The starting design is a nanobody (VHH) modelled against an ABM domain-containing protein from a Gammaproteobacteria bacterium. Every structure and binding effect described here is computed, not measured.

Target: MPEEDNLVAHFCTYKRWQLRDRDNLEALRKLVAEEIVPRYAILPGCQKLSLELIDESDAVLTIQVWDDRTTWETVLQSEAYARWFREYQPILELWDELAIFVDEWTADALGIDPPGQSD

Starting binder: EVQLLESGGGLVQAGDSLRLSCAASGRTSNLNLFGWFRQAPGKEREFVAAILTTDGSTYYADSVKGRFTISRDNAKNTVYLQMNSLKPEDTAIYYCAAQRALISVIVPDPEFYAYWGQGTQVTVSS

The predicted pose of the binder on its target:
């Protein structure tokens, strides 16, 4: 089914977090914008990292968009990522003060452009 | 701070079983990856087994598959390594290791584990 591979637009990873305190939201948002996004931007095939607040709750969602699953898997197994990961540890420590990990999942994002929309 | 404390090591005969425990304490709320590594004298540290706590998936080194089982007690924040059919080649210092939720897959490379215990000696005599 070769056309089924053409239906996948990109690969996404999702992590859900519970804020330790709702007042942590601004600090967490700044950490993402100022420290986390720039660090992920240098990883090959990482297109985007975003942060979403869930329905006015004390929970947030972090979302990474990657070119595809194979790129994501290849990067995770690389020596360059191991080095990147060691330098990332202080960020994980700061994050741990702000939020608690709840769960995670991955998904292939499917192309959904209607026929005739290609401009 | 995260502290990991291994226990359950000792001297046993080939064919015996032994169960190692790793108790995690401190700021453990975000730990989602636990692993066991071992190091024999004069050798590099070697991956043994790991567990992702979010879905319970496990991964084993080929040398221990079918003999060793990693498991976790969620209520006690403790990880176990059940070692059956022990061989003299299993003689080593066994280390518990852990990492915070960043990696969604098990990675056997020790560089992906930020926290380490002091180790417990397992000696298997012939």
């Amino acid at each position: 089914m070769p056309e089924e591979d053409n239906l996948v637009a990109h690969f996404c990873t999702y992590k859900r977090w519970q804020l330790r305190d709702r007042d942590n939201l601004e600090a967490l948002r700044k950490l993402v914008a100022e420290e986390i996004v720039p660090r992920y931007a240098i990883l090959p095939g990482c297109q985007k990292l975003s942060l979403e607040l869930i329905d006015e709750s004390d929970a947030v969602l972090t979302i990474q968009v990657w070119d595809d699953r194979t790129t994501w898997e290849t990067v995770l197994q690389s020596e360059a990522y191991a080095r990147w990961f060691r330098e990332y540890q202080p960020i994980l420590e700061l994050w741990d003060e702000l939020a608690i990990f709840v769960d995670e999942w991955t998904a292939d994002a499917l192309g959904i452009d209607p026929p005739g929309q290609s401009d | 701070e995260v502290q990991l404390l291994e226990s359950g090591g000792g001297l046993v005969q080939a064919g015996d079983s032994l169960r190692l425990s790793c108790a995690a304490s401190g700021r453990t709320s975000n730990l989602n990856l636990f692993g066991w590594f071992r190091q024999a004298p004069g050798k590099e540290r070697e991956f043994v087994a790991a567990i992702l706590t979010t879905d319970g998936s496990t991964y084993y080194a080929d040398s221990v598959k079918g003999r060793f089982t990693i498991s976790r007690d969620n209520a006690k924040n403790t990880v176990y390594l059940q070692m059956n059919s022990l061989k003299p080649e299993d003689t080593a210092i066994y280390y518990c290791a852990a990492q915070r939720a960043l990696i969604s897959v098990i990675v056997p490379d020790p560089e992906f584990y930020a926290y380490w215990g002091q180790g417990t000696q397992v000696t298997v005599s012939s």

Residues are numbered sequentially along each chain, not by an antibody scheme. The binder's CDR1 reaches the target's R20, helix residues D96 and E97, and a strand running through F101 and E104. CDR2 touches target F101. CDR3 lies mostly against helices, on a hydrophobic surface that includes target W72, Y81, F85, Y88 and L92. Each candidate makes one or two swaps in the template, the best design so far, and is compared with it.

## Candidate 1: N30->K

Where N30->K is made, the binder's predicted affinity falls steeply. In CDR1, N30 hydrogen-bonds to target D96 and to the backbone of target A99 and F101. With lysine, no reliable pose emerges. A short amide can both donate and accept hydrogen bonds, which a long, charged lysine probably cannot imitate here. The template stays.

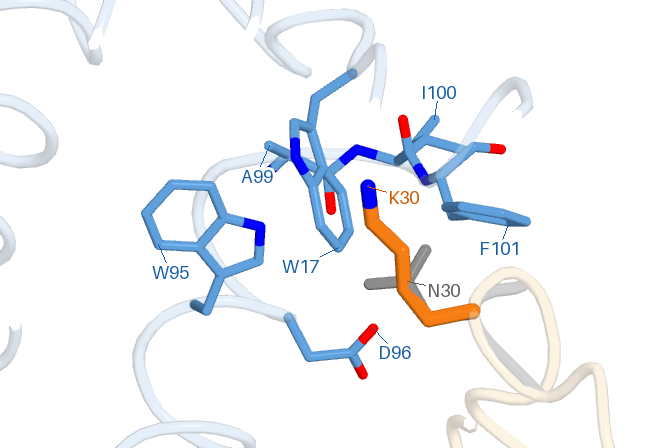
N30->K laid onto the template's pose near target D96, A99 and F101, with the old side chain gray, the new one orange and target residues blue. Dashes in these pictures mark polar contacts in a single prediction; a bond that most other predictions lack is treated as absent in the text.

## Candidate 2: A101->P and L102->N

The variant with A101->P and L102->N is predicted to be affinity-lowering. In CDR3, A101 rests on target F101, and L102 on target F85, Y88 and L92. The variant cannot be placed with confidence. Proline restricts the backbone and asparagine brings a polar group to a greasy patch, so either could be responsible. Neither is kept.

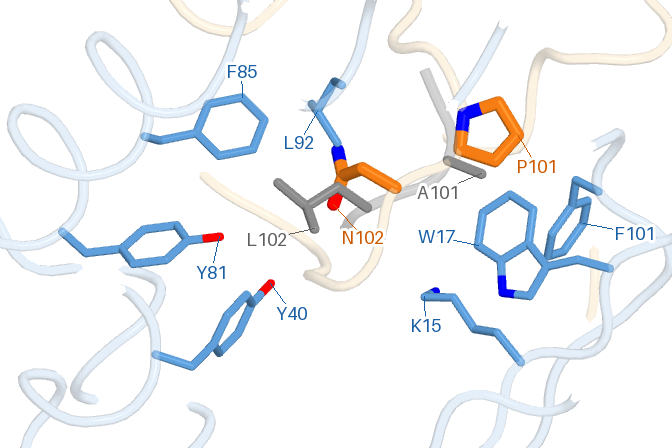
A101->P and L102->N beside target F85, L92 and F101.

## Candidate 3: T54->S and V105->L

The expectation is that T54->S with V105->L strengthens binding. In CDR2, serine keeps threonine's contact with target F101 and adds a hydrogen bond to target E104. In CDR3, valine touches only target W72, whereas the longer leucine also reaches E73 and L76 on that helix. Binder S104 gains a hydrogen bond to target K15. Both swaps plausibly help, though their shares are unknown, and both enter the template.

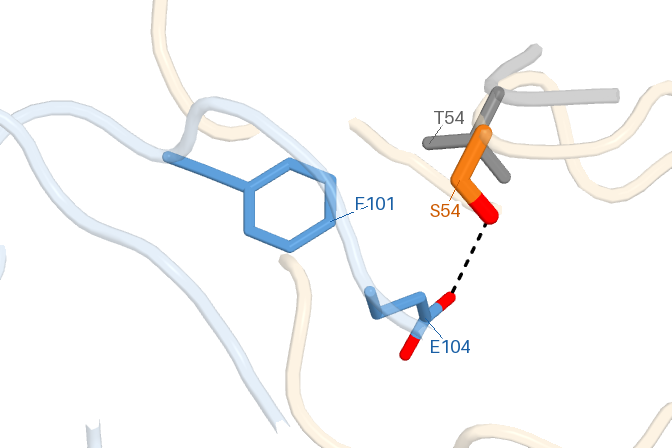
T54->S beside target F101 and E104.

## Candidate 4: S29->L and S54->V

Together, S29->L and S54->V make predicted binding weaker. Leucine in CDR1 gives up a hydrogen bond to target R20 and leans on target I100. Valine still lies against the target strand but has no hydroxyl for target E104. Trading hydrogen bonds for nonpolar contact seems a poor bargain beside these charged residues, although other contacts also shift. The template keeps both serines.

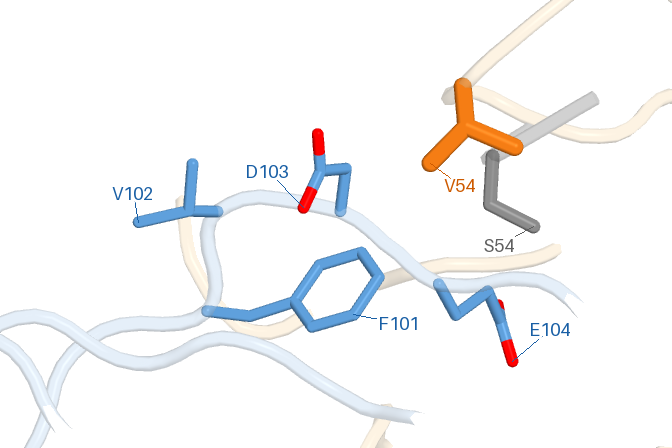
S54->V beside target F101, D103 and E104.

## Candidate 5: A101->Q and F112->V

In the model, A101->Q with F112->V appears to compromise binding. Glutamine contacts target W17 and L92 instead of target F101. The ring of binder F112 covers target Y81, A82 and F85, while valine, probably too short, makes no lasting contact. Binder N32 also loses its hold on the strand. Both swaps are dropped.

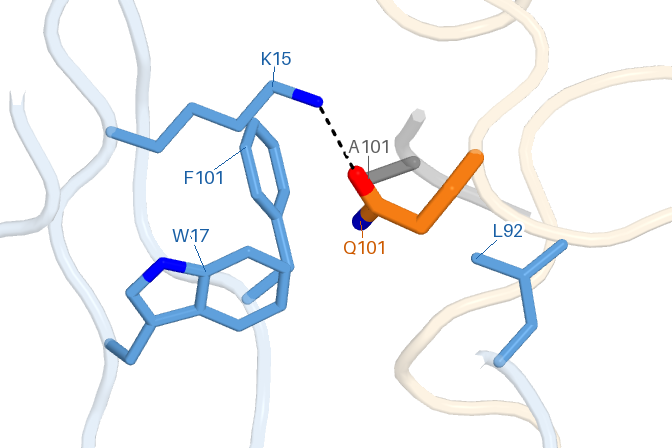
A101->Q among target W17, L92 and F101.

## Candidate 6: N30->F and F112->Y

What N30->F and F112->Y are predicted to do to binding is weaken it greatly. No dependable pose is found. Phenylalanine cannot form the side-chain hydrogen bonds of N30, and tyrosine adds a hydroxyl to the ring that sits on target Y81, A82 and F85. Candidate 1 makes position 30 the likelier culprit, but tyrosine is never tested alone. The template stands.

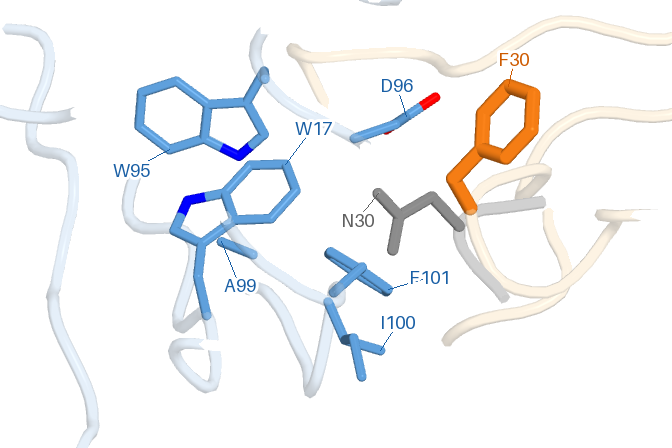
N30->F beside target D96, A99, I100 and F101.

## Candidate 7: S54->R and L102->M

Where S54->R and L102->M are made, computed affinity slips. Arginine might seem a natural partner for target E104, yet it bonds to the backbone of target F101, and the E104 contact disappears. Methionine keeps target Y88 and L92 but loses target F85 and a backbone hydrogen bond to target K15. Either loss could matter, and neither swap is retained.

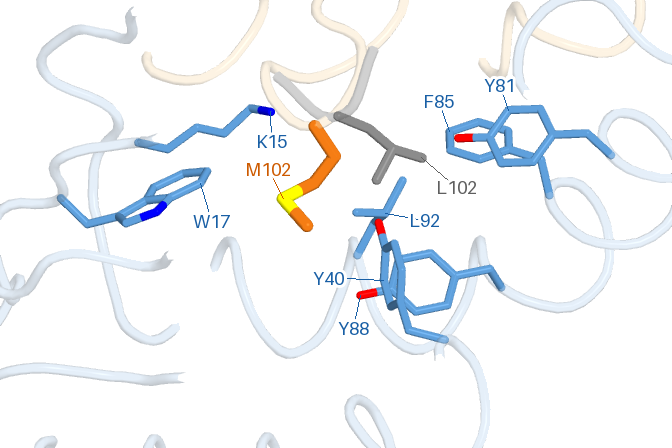
L102->M near target F85, Y88 and L92.

## Candidate 8: I103->D

Variant I103->D is computed to be strongly affinity-lowering. In the template, this CDR3 isoleucine sits against the rings of target Y81 and F85. The aspartate variant has no convincing pose. A carboxylate is costly to strip of water and probably makes a poor partner for this aromatic surface. Isoleucine stays.

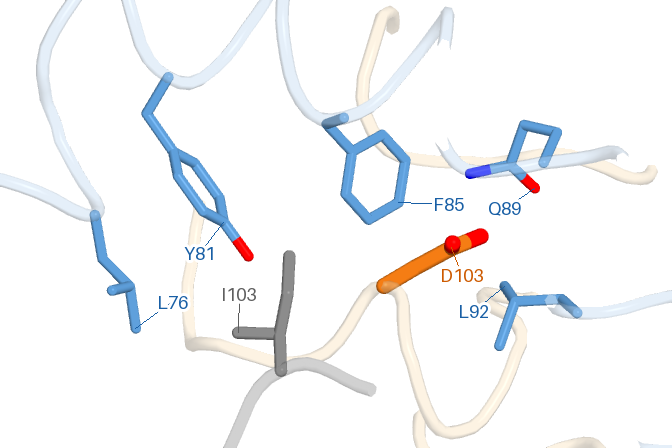
I103->D laid onto the template's pose near target L76, Y81 and F85.

## Candidate 9: Q99->E

The model suggests that Q99->E strengthens binding. Glutamate touches target F85 just as glutamine does, so this CDR3 residue's own contacts do not explain the gain. Nearby, binder R100 acquires a hydrogen bond to target Q89, and the backbone bond to target K15 passes from binder L102 to A101. A few other contacts lapse. The loop may be settling differently, and E99 joins the template.

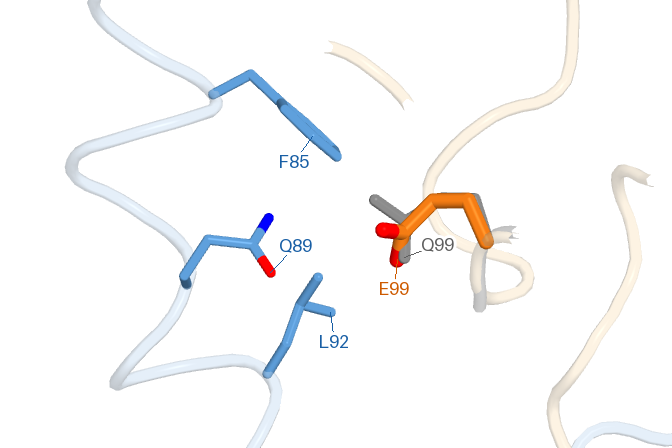
Q99->E near target F85, Q89 and L92.

## Candidate 10: R27->W and N32->H

R27->W with N32->H makes modelled binding weaker. Tryptophan removes a like-charge encounter with target R20 and lies against that residue, but forfeits the salt bridge to target E97. Histidine preserves asparagine's contact with target F101 and its hydrogen bond to target E104. The missing bridge is a plausible cause, though CDR3 contacts change too. Both CDR1 swaps are set aside.

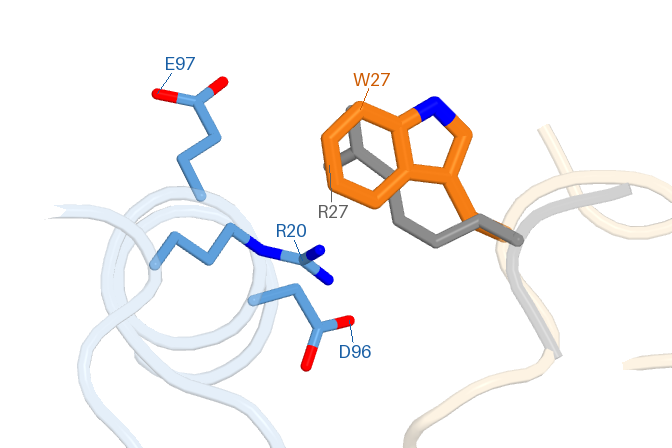
R27->W near target R20, D96 and E97.

## Candidate 11: P108->S

By prediction, P108->S appears to compromise binding severely. P108 has no persistent contact with the target, yet the serine variant yields no trustworthy pose. Contacts offer no explanation. Proline's rigid ring may hold CDR3 in the shape that its contacting residues need. The template keeps it.

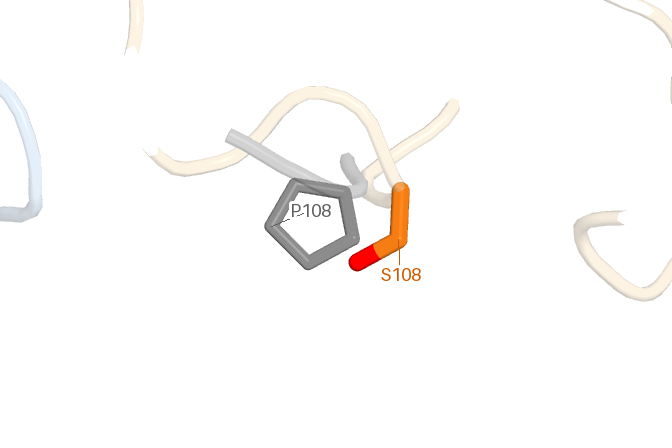
P108->S, with no target residue close enough to be drawn.

## Candidate 12: R100->T

What R100->T does to computed binding is weaken it sharply. This CDR3 arginine lies along target L92, hydrogen-bonds to target Q89 and forms salt bridges with target E93 and D96. Threonine only grazes target L92 and D96. Arginine's long stem and positive tip seem well matched to this partly greasy, partly acidic helix, and R100 remains.

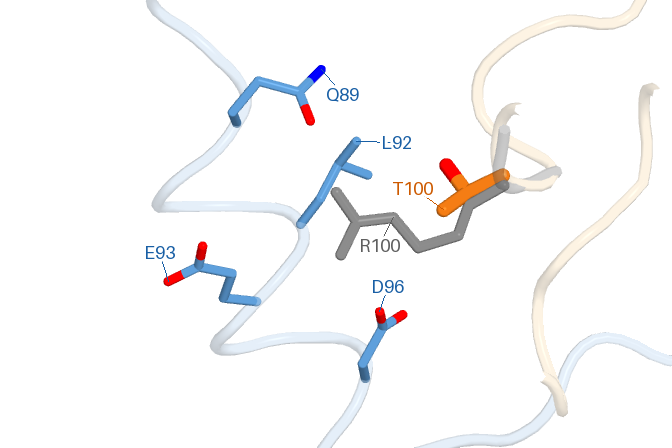
R100->T facing target Q89, L92, E93 and D96.

## Candidate 13: S29->D and D109->N

Where S29->D and D109->N are made, predicted affinity climbs. Aspartate turns serine's hydrogen bond with target R20 into a salt bridge and also touches target I100. In CDR3, position 109 goes from no stable contact to brushing target A82. The new charge pair is the more obvious explanation, but neither swap is isolated. Both pass into the template.

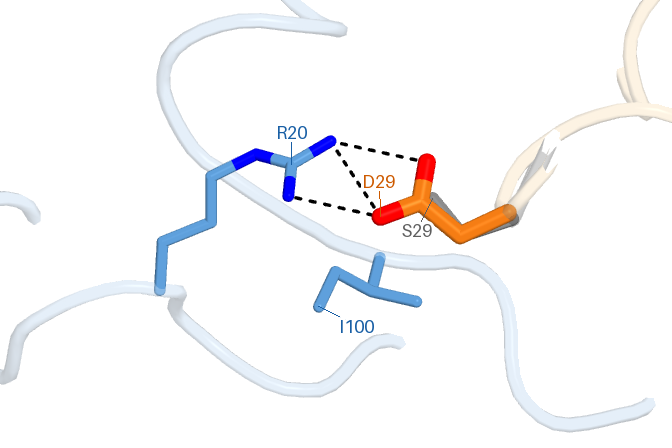
S29->D beside target R20 and I100.

## Candidate 14: I103->D and P108->S

The variant carrying I103->D and P108->S is modelled as strongly affinity-lowering. Aspartate leaves target F85 for target W72 and L76, forming a salt bridge with target K15 but approaching the like charge of target E104. Position 108 still makes no steady contact, and binder N32 and S54 lose their hydrogen bonds to target E104. Each swap has already fared badly alone, and the template is unchanged.

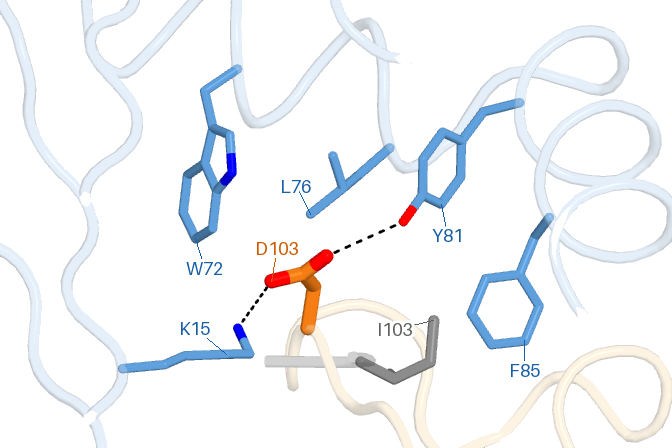
I103->D among target K15, W72, L76 and F85.

## Candidate 15: R100->N and L102->I

The prediction is that R100->N with L102->I weakens binding. Asparagine offers target D96 a hydrogen bond in place of a salt bridge and no longer reaches target Q89 or L92. Isoleucine keeps leucine's hydrophobic partners and adds target W84. That, with candidate 12, points toward the loss of arginine as the main cost. Neither swap is carried forward.

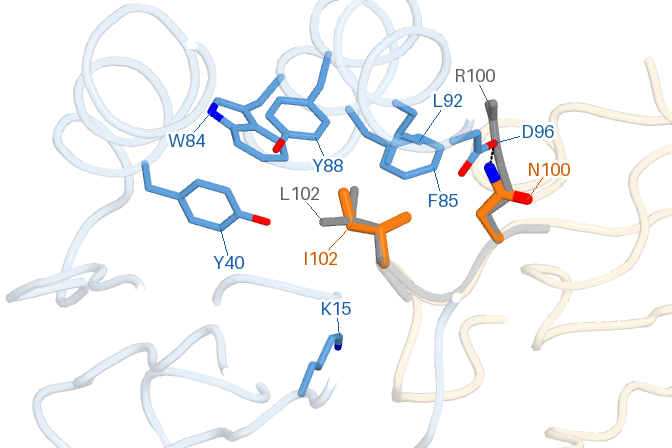
R100->N and L102->I near target W84, F85, Y88, L92 and D96.

## Candidate 16: I103->D and I106->V

I103->D with I106->V makes predicted binding far weaker. Aspartate again abandons target F85 and pairs with target K15, close to the negative target E104. Valine touches target L76, where I106 has no regular partner, while binder S54 stops resting against the strand. The new contacts apparently cannot make up for losing I103, so the template holds.

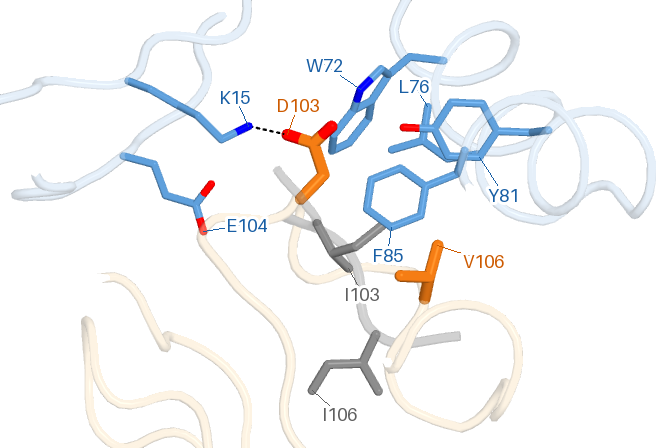
I103->D and I106->V near target K15, L76, F85 and E104.

## Candidate 17: S57->R and I103->D

In the computation, S57->R with I103->D appears to compromise binding heavily. Neither serine nor arginine at this CDR2 position engages the target consistently. Aspartate exchanges target F85 for target L76, this time without a salt bridge, and binder N32 loses its hydrogen bond to target E104. Given candidate 8, aspartate probably accounts for most of the damage. Both swaps are discarded.

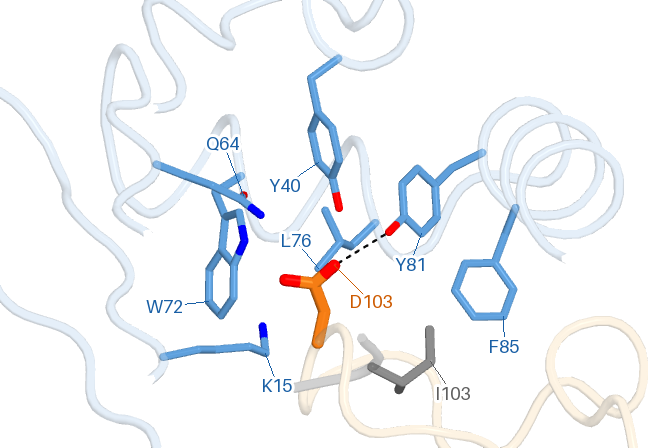
I103->D near target K15, L76, Y81 and F85.

## The resulting design and what the target favors

The best design is candidate 13, which carries S29->D, T54->S, Q99->E, V105->L and D109->N. It is predicted to bind far better than the start, with moderate confidence in the modelled interface.

Final binder: EVQLLESGGGLVQAGDSLRLSCAASGRTDNLNLFGWFRQAPGKEREFVAAILTSDGSTYYADSVKGRFTISRDNAKNTVYLQMNSLKPEDTAIYYCAAERALISLIVPNPEFYAYWGQGTQVTVSS

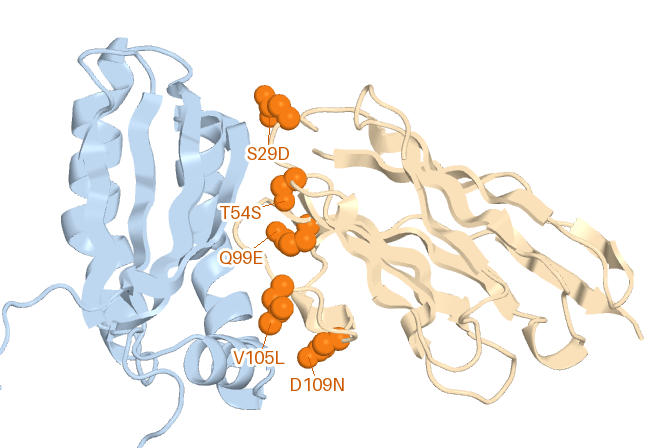
The final complex, with the target pale blue, the binder pale orange and the side chains changed from the start as orange spheres.

The predictions favor hydrophobic CDR3 side chains on the target's helices: L102, I103 and F112 around target F85, and L105 on target W72, E73 and L76. Along the target strand they favor compact polar groups, with binder N30 bonding to the backbone and binder N32, S54 and S104 to target E104. They also favor complementary charges: binder R100 with target D96, binder R27 with target E97, and binder D29 with target R20. Binder E99 and P108 are preferred for reasons their own contacts do not reveal.

The clearest things to avoid, each tested alone, are lysine at binder position 30, threonine at 100, aspartate at 103 and serine at 108. Paired swaps also caution against replacing the hydroxyl at 54, putting a polar group at 102 or shrinking the ring at 112.